The target is a bacterial protein from Pseudomonadota with a cupin 2 conserved barrel domain. Its binding site spans several β-strands and their adjoining loops, and the binder is a helical minibinder of 63 residues.

Target sequence: MALPHVAPGEITRLEPLGERLTDTVSTALFKAAQLEVVRLVLPRGHTMREHRVQCEITLQCMEGALDLTVDGRTQRMQAGDLVYLAAGQPHALAAVQDTSLLLTICLLPAA

Starting binder sequence: SMRELNKFIRDYFNSDLDREQLKEQLKKAERLLEEVRTNDDLSSYFKQVFFQVFPEIKEKLAQ

The two are predicted to dock like this:
């Protein structure tokens, strides 16, 4: 069953997951015609090896800390940090603490 | 479901899989494939990751 999406104009409060983080799976908060927002969950020590999406995205660290690798350069993100990634830009994520991210993706029209 | 897609991706990226385990992951990917193709409620971000992981598994098994 798909999770209900947040309606336009509806306020969603995004609190840190805290101790629930390791029992939480990543999910979209909403997916609309041009935008999708995902809560991306990475328990400590978990990674997403190098991958890319064909869309512009932002990643905002909401809790914890992770190493972000782009173009062979690795930088630490902490809570409050935001990064923009261009469409098709390869990236890898490695959580150094229990981490949740807010990921926004700009959806492209079907090709 | 998003839960199944998430678990598949997380398991692939975060386990040191031997060849038998990669074969099992391929079976899981094949079972998910039709849903990933047709279910528009699934996250587009995770669908795109799935379509990168699926060929990676096949490539590793071909080596």
């Amino acid at each position: 069953m798909a999770l209900p999406h947040v309606a336009p104009g509806e306020i969603t409060r995004l609190e840190p997951l805290g101790e629930r983080l390791t029992d939480t799976v990543s999910t979209a908060l909403f997916k609309a015609a041009q935008l999708e927002v995902v809560r991306l969950v990475l328990p400590r020590g978990h990674t997403m090896r190098e991958h890319r999406v064909q869309c512009e995205i932002t990643l905002q660290c909401m809790e914890g800390a992770l190493d972000l690798t782009v173009d062979g350069r690795t930088q630490r993100m902490q809570a409050g940090d935001l990064v923009y990634l261009a469409a098709g830009q390869p990236h890898a994520l490695a959580a150094v603490q229990d981490t949740s991210l807010l990921l926004t993706i700009c959806l492209l029209p079907a090709a | 479901s998003m839960r199944e897609l998430n678990k598949f991706i997380r398991d692939y990226f975060n386990s040191d899989l031997d060849r038998e385990q990669l074969k099992e992951q391929l079976k899981k990917a094949e079972r998910l494939l039709e849903e990933v193709r047709t279910n528009d409620d699934l996250s587009s971000y995770f669908k795109q990751v799935f379509f990168q992981v699926f060929p990676e598994i096949k490539e590793k098994l071909a080596q």

All structures and binding effects described here are computed predictions that only experiments could confirm.

In the starting model, binder helix 1 runs from target S26 to target H46 through R49. A binder loop and the start of helix 3 hydrogen-bond to target K31 and E36, while binder Y45 sits among target M48, H51, V53 and L103. This binder is the first lead. Each design is made from the current lead and compared with it.

The loop mutation D41K leaves the modelled interface essentially unchanged. The aspartate only grazes target H5, and the lysine only grazes target K31. With so little contact, reversing the charge apparently matters little, and the lead keeps D41.

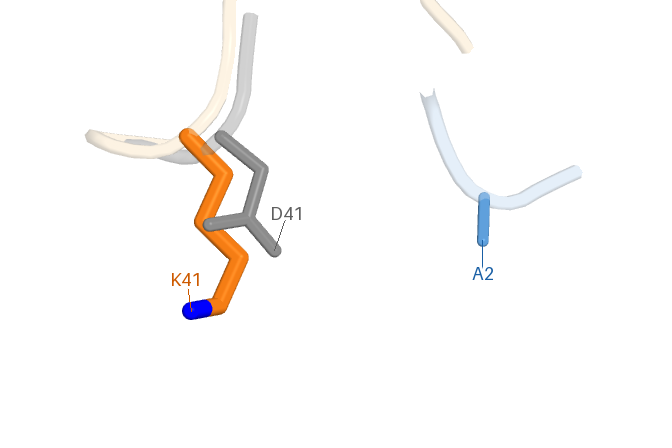
Binder mutation D41K near target A2, with the old side chain in gray, the new one in orange and the target in blue. In every panel, a dashed line is a polar contact in that particular model; the text goes by what most predictions agree on, which may be fewer bonds.

Together, S43R in the loop and Q48Y in helix 3 are predicted to destabilize the complex severely. Binder S43 and Q48 hydrogen-bond to target E36 and the target Q54 backbone, respectively. The arginine bonds instead to target K31 and L108, the tyrosine rests against target V53 and C55, and binder D40 and L42 lose their backbone bonds to target K31. The larger residues may disrupt this polar network, though their effects cannot be separated. Both are discarded.

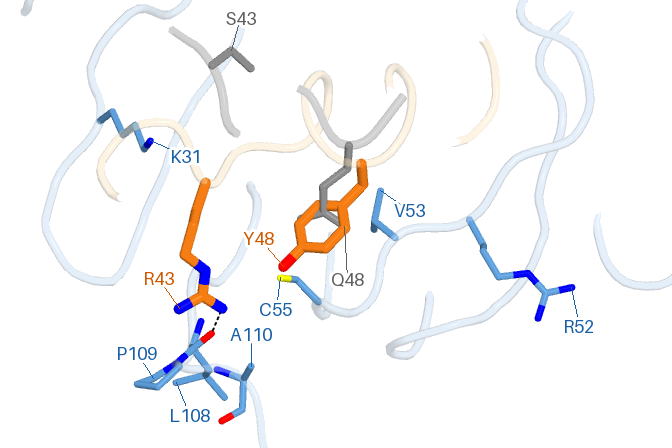
Binder mutations S43R and Q48Y, with target K31, V53, C55 and L108.

With R10L in helix 1, predicted stability stays about the same. The arginine bonds to the target V41 backbone and lies against target P43 and H46, whereas leucine only skims this surface. New hydrogen bonds elsewhere, including one from binder N14 to target T47, may offset the loss. The current lead stands.

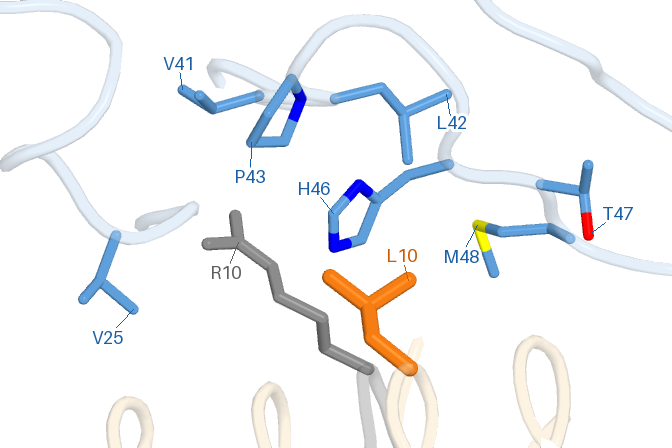
Binder mutation R10L, with target V41, P43, H46 and M48.

The modelled interface deteriorates when F13P in helix 1 is combined with D41N. Binder F13 packs against target M48 and R49 and bonds to the latter through its backbone. Proline keeps only a faint contact with target R49, and neighbouring binder N14 loses its hold on target H46 and T47. Proline tends to distort helices, making it the likelier cause, since binder position 41 remains peripheral. Neither mutation is kept.

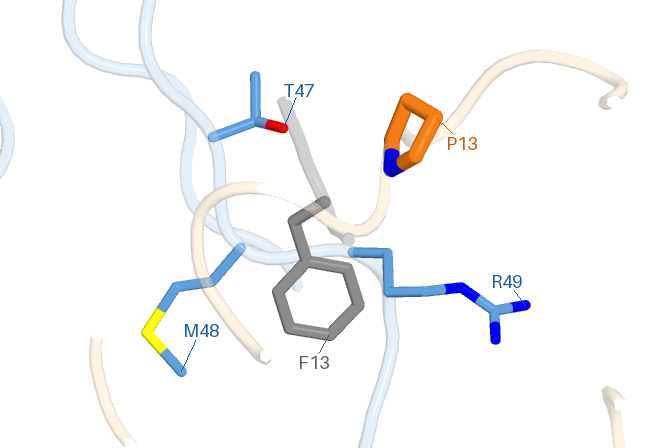
Binder mutation F13P, with target T47, M48 and R49.

V49F, in helix 3, is predicted to destabilize the complex. The valine contacts target M48 and H51, and the phenylalanine also reaches target R49. However, binder F13 loses its packing with target M48 and its bond to target R49, suggesting that the two rings compete for one surface. Valine stays.

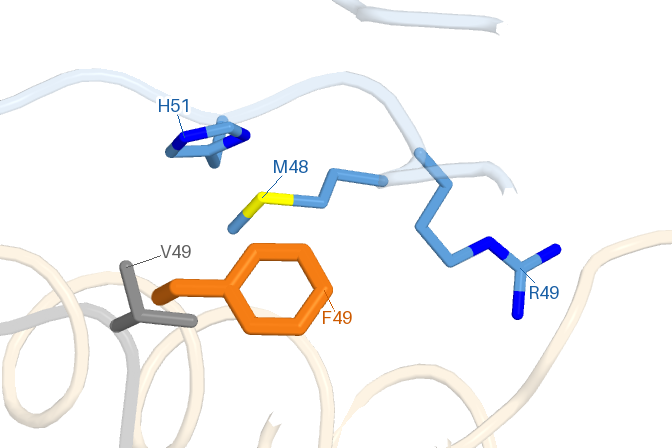
Binder mutation V49F, with target M48, R49 and H51.

The next design pairs N6D in helix 1 with Q52L in helix 3, and the modelled interface deteriorates. Aspartate preserves the asparagine's contacts with target S26 and adds a bond to its side chain. Leucine gives up the glutamine's packing with target H51 and R52 and its bond to the target R52 backbone. Either the new charge or the leucine could be responsible, and both are dropped.

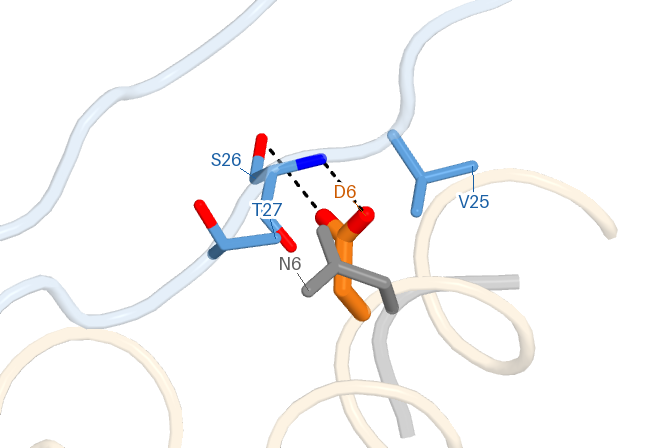
Binder mutation N6D, with target V25, S26 and T27.

Q52G has little effect on predicted stability. Glycine loses the glutamine's contacts with target H51 and R52, while binder F13 gains contact with target H51 and the binder Y12 backbone bonds to target R49. The glutamine thus seems dispensable, perhaps because helix 1 compensates, but it remains in the lead.

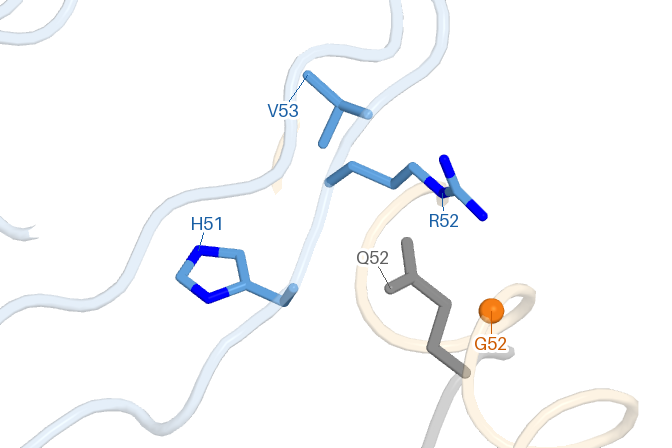
Binder mutation Q52G, with target H51, R52 and V53.

Lengthening a helix 1 amide with N6Q leaves the modelled interface about as good as before. The asparagine's bond to the target S26 backbone disappears, and the glutamine lies against target V25 as well as S26. The exchange appears even and is not carried forward.

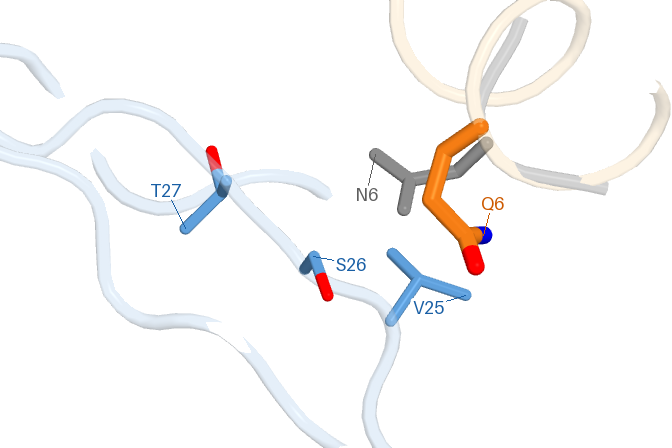
Binder mutation N6Q, with target V25, S26 and T27.

R3L in helix 1 and S44N in helix 3 are jointly predicted to be neutral. Leucine settles against target V25, which the arginine hardly reaches. Asparagine retains the serine's backbone bond to target E36 but trades a bond to target K31 for packing with target L107. Gains and losses may cancel, and the lead is unchanged.

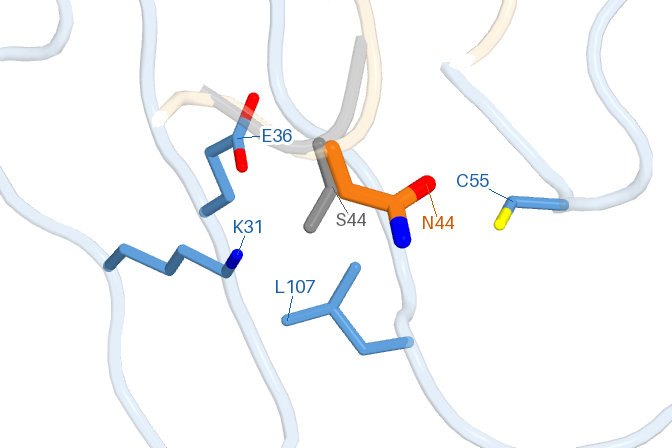
Binder mutation S44N, with target K31, E36 and L107.

Combining N14H in helix 1 with V49Y is predicted to destabilize the complex. Histidine loses the asparagine's contacts with target H46 and T47. Tyrosine adds packing and a hydrogen bond with target R49, but the binder shifts on the target and binder F13 leaves target M48. This echoes the apparent crowding in V49F, although the histidine may contribute. The design is set aside.

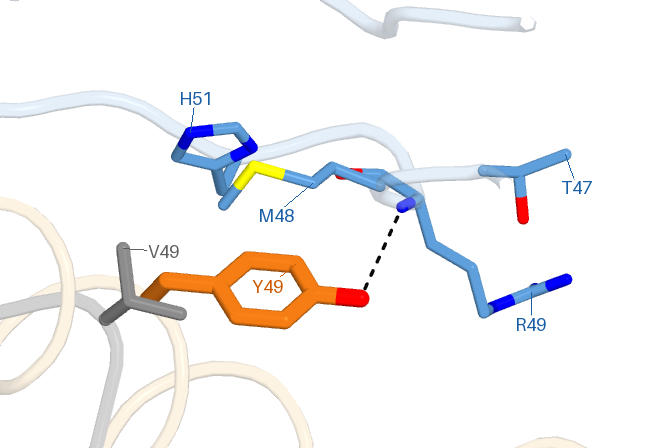
Binder mutation V49Y, with target M48, R49 and H51.

The modelled interface holds steady with N6Q and R10F. Here the glutamine hydrogen-bonds to target S26, and the phenylalanine replaces the arginine's bond to target V41 with packing against target L42, H46 and M48. Binder position 10 again seems to tolerate a hydrophobic residue, but neither mutation is adopted.

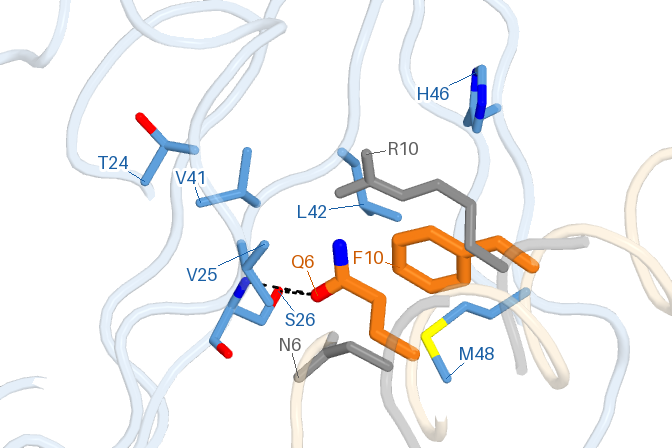
Binder mutations N6Q and R10F, with target S26, L42, H46 and M48.

On its own, D41N makes no appreciable difference to predicted stability. Both side chains merely brush target H5, and the lead retains aspartate. This supports the inference that proline caused the earlier decline when paired with D41N.

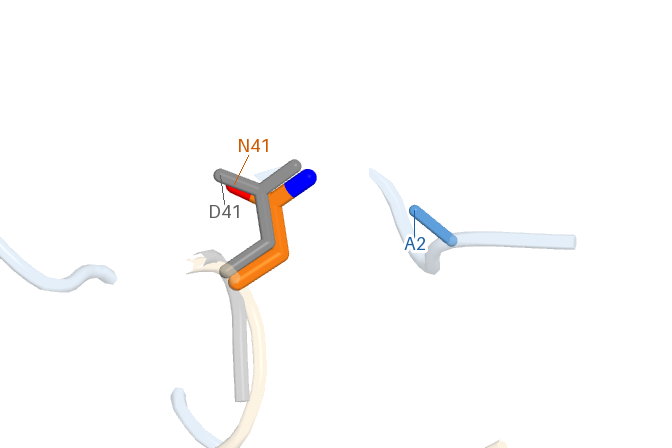
Binder mutation D41N near target A2.

With R3E in helix 1 and Y45L in helix 3, the modelled interface deteriorates. Glutamate loses the arginine's marginal contact with target V25. Leucine keeps the backbone bond to target E36 and nestles among target V38, L103 and I105, but lacks the tyrosine's packing with target M48, H51 and V53 and its bond to that histidine. Losing the ring and hydroxyl is the likelier cause, though it is not tested alone. Neither mutation is retained.

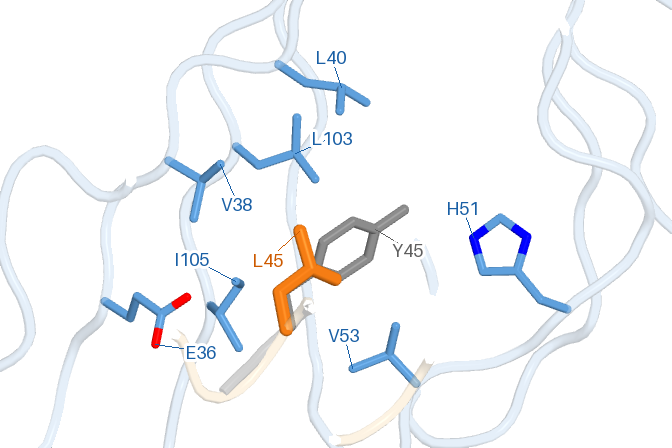
Binder mutation Y45L, with target E36, V38, H51, V53, L103 and I105.

N6V is predicted to stabilize the complex. Valine gives up the asparagine's bond to the target S26 backbone and packs against target V25 and S26. Glutamine reaches the same residues without benefit, so contact alone is not the explanation; a compact, nonpolar side chain may fit better and cost less to remove from water. This design becomes the current lead.

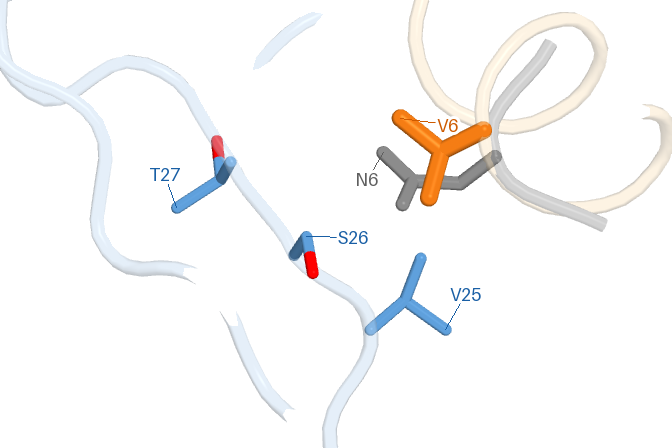
Binder mutation N6V, with target V25, S26 and T27.

When R10M and F13W are added to helix 1, the modelled interface improves. Methionine packs against target M48, whereas the arginine lies against target H46. Tryptophan preserves the phenylalanine's contacts with target M48 and R49 and extends to target H51. Binder Y45 also gains target H91 and I105, and binder F46 replaces binder V49 against target M48. The pair may consolidate a hydrophobic cluster, but neither can be credited alone. Both join V6 in the current lead.

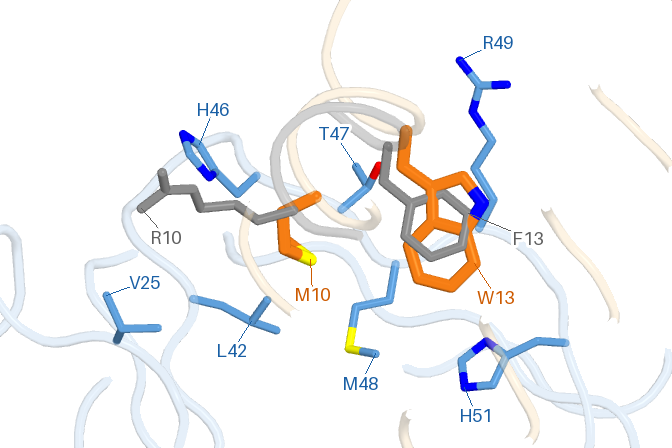
Binder mutations R10M and F13W, with target H46, M48, R49 and H51.

A design carrying M2H and M10I, both in helix 1, is predicted to destabilize the complex. Like the methionines they replace, histidine contacts target T27 and isoleucine contacts target M48. Binder F46 loses target M48, while binder E56 gains a salt bridge to target R49. These contacts do not clearly explain the decline. Both methionines stay.

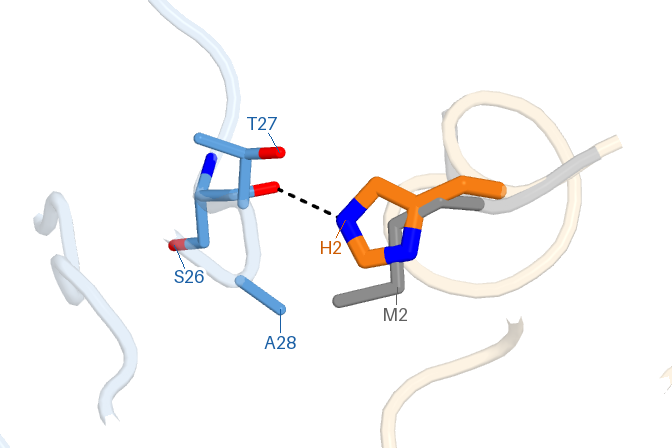
Binder mutation M2H, with target S26, T27 and A28.

The modelled interface deteriorates with V6Q. Glutamine keeps the valine's packing with target V25 and S26 and even adds hydrogen bonds to the serine, but binder M2 loses target T27 and binder F46 loses target M48. Extra hydrogen bonds apparently do not repay looser packing elsewhere, so valine remains.

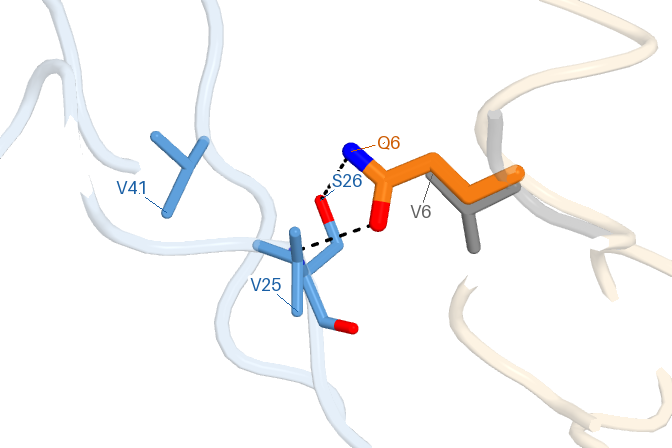
Binder mutation V6Q, with target V25, S26 and V41.

V6Q together with the reversion M10R is also predicted to destabilize the complex. Glutamine now touches only target V25, and arginine contacts target H46 in place of M48. Binder M2 and F46 lose the same contacts as with V6Q alone, so the arginine's own effect is uncertain. The current lead is retained.

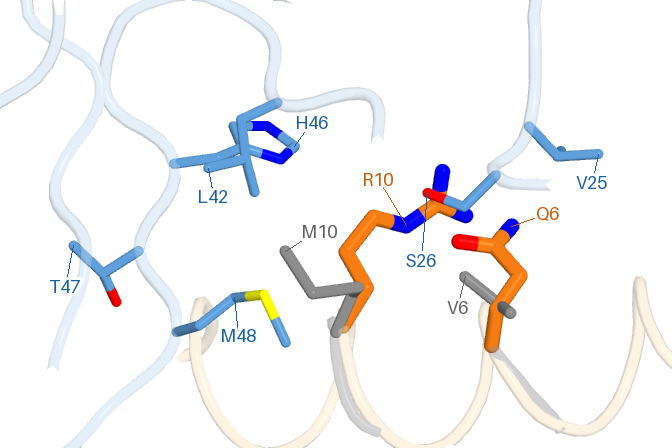
Binder mutations V6Q and M10R, with target V25, S26, H46 and M48.

Shrinking two helix 1 side chains with M10A and W13F causes the modelled interface to deteriorate. Alanine no longer reaches target M48, and phenylalanine no longer reaches target H51. Binder Y45 and F46 also lose the contacts they gained with methionine and tryptophan, which suggests that this pair helps seat helix 3. Neither mutation is kept.

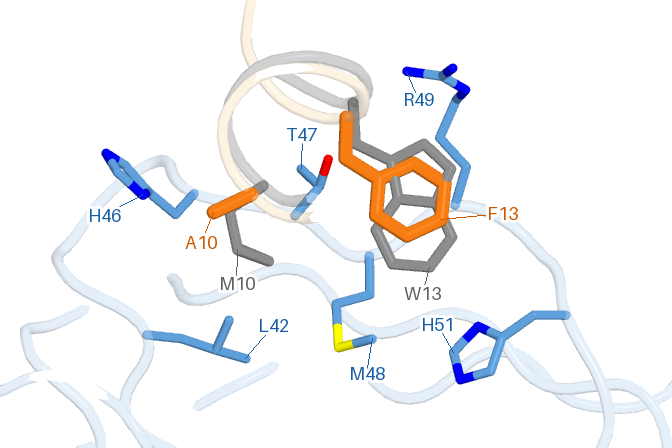
Binder mutations M10A and W13F, with target M48, R49 and H51.

The best design overall carries N6V, R10M and F13W. Together these mutations are predicted to stabilize the complex greatly relative to the start, and the interface is modelled with confidence.

Final binder sequence: SMRELVKFIMDYWNSDLDREQLKEQLKKAERLLEEVRTNDDLSSYFKQVFFQVFPEIKEKLAQ

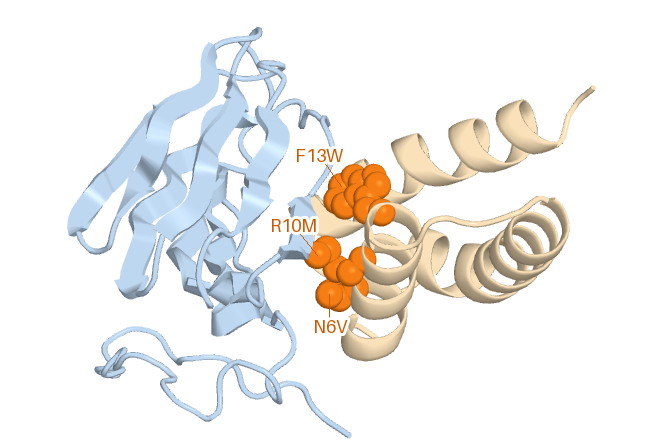
The final complex, with the target in pale blue, the binder in pale orange and the side chains changed by N6V, R10M and F13W as orange spheres.

Against this target, the predictions favor a hydrophobic face on binder helix 1: a compact valine at position 6 against target V25 and S26, and methionine at 10 paired with tryptophan at 13 over target M48, R49 and H51. On helix 3 they favor keeping binder Y45, which both packs and hydrogen-bonds to target H51 and H91, and a small side chain such as valine at 49. The favored models also retain polar anchors, from binder N14 to target T47, from the binder loop and S44 to target K31 and E36, and from binder Q48 to target Q54. Binder position 41 appears tolerant, and position 52 accepts glycine.

The predictions argue against aromatic residues at binder position 49 and against exchanging valine for an amide at 6. Less certainly, because these mutations come in pairs, they disfavor proline at 13, leucine at 45, bulky residues at both 43 and 48, and shrinking 10 and 13 together. Overall, they favor close nonpolar packing around target V25 and M48 that leaves the surrounding polar anchors intact.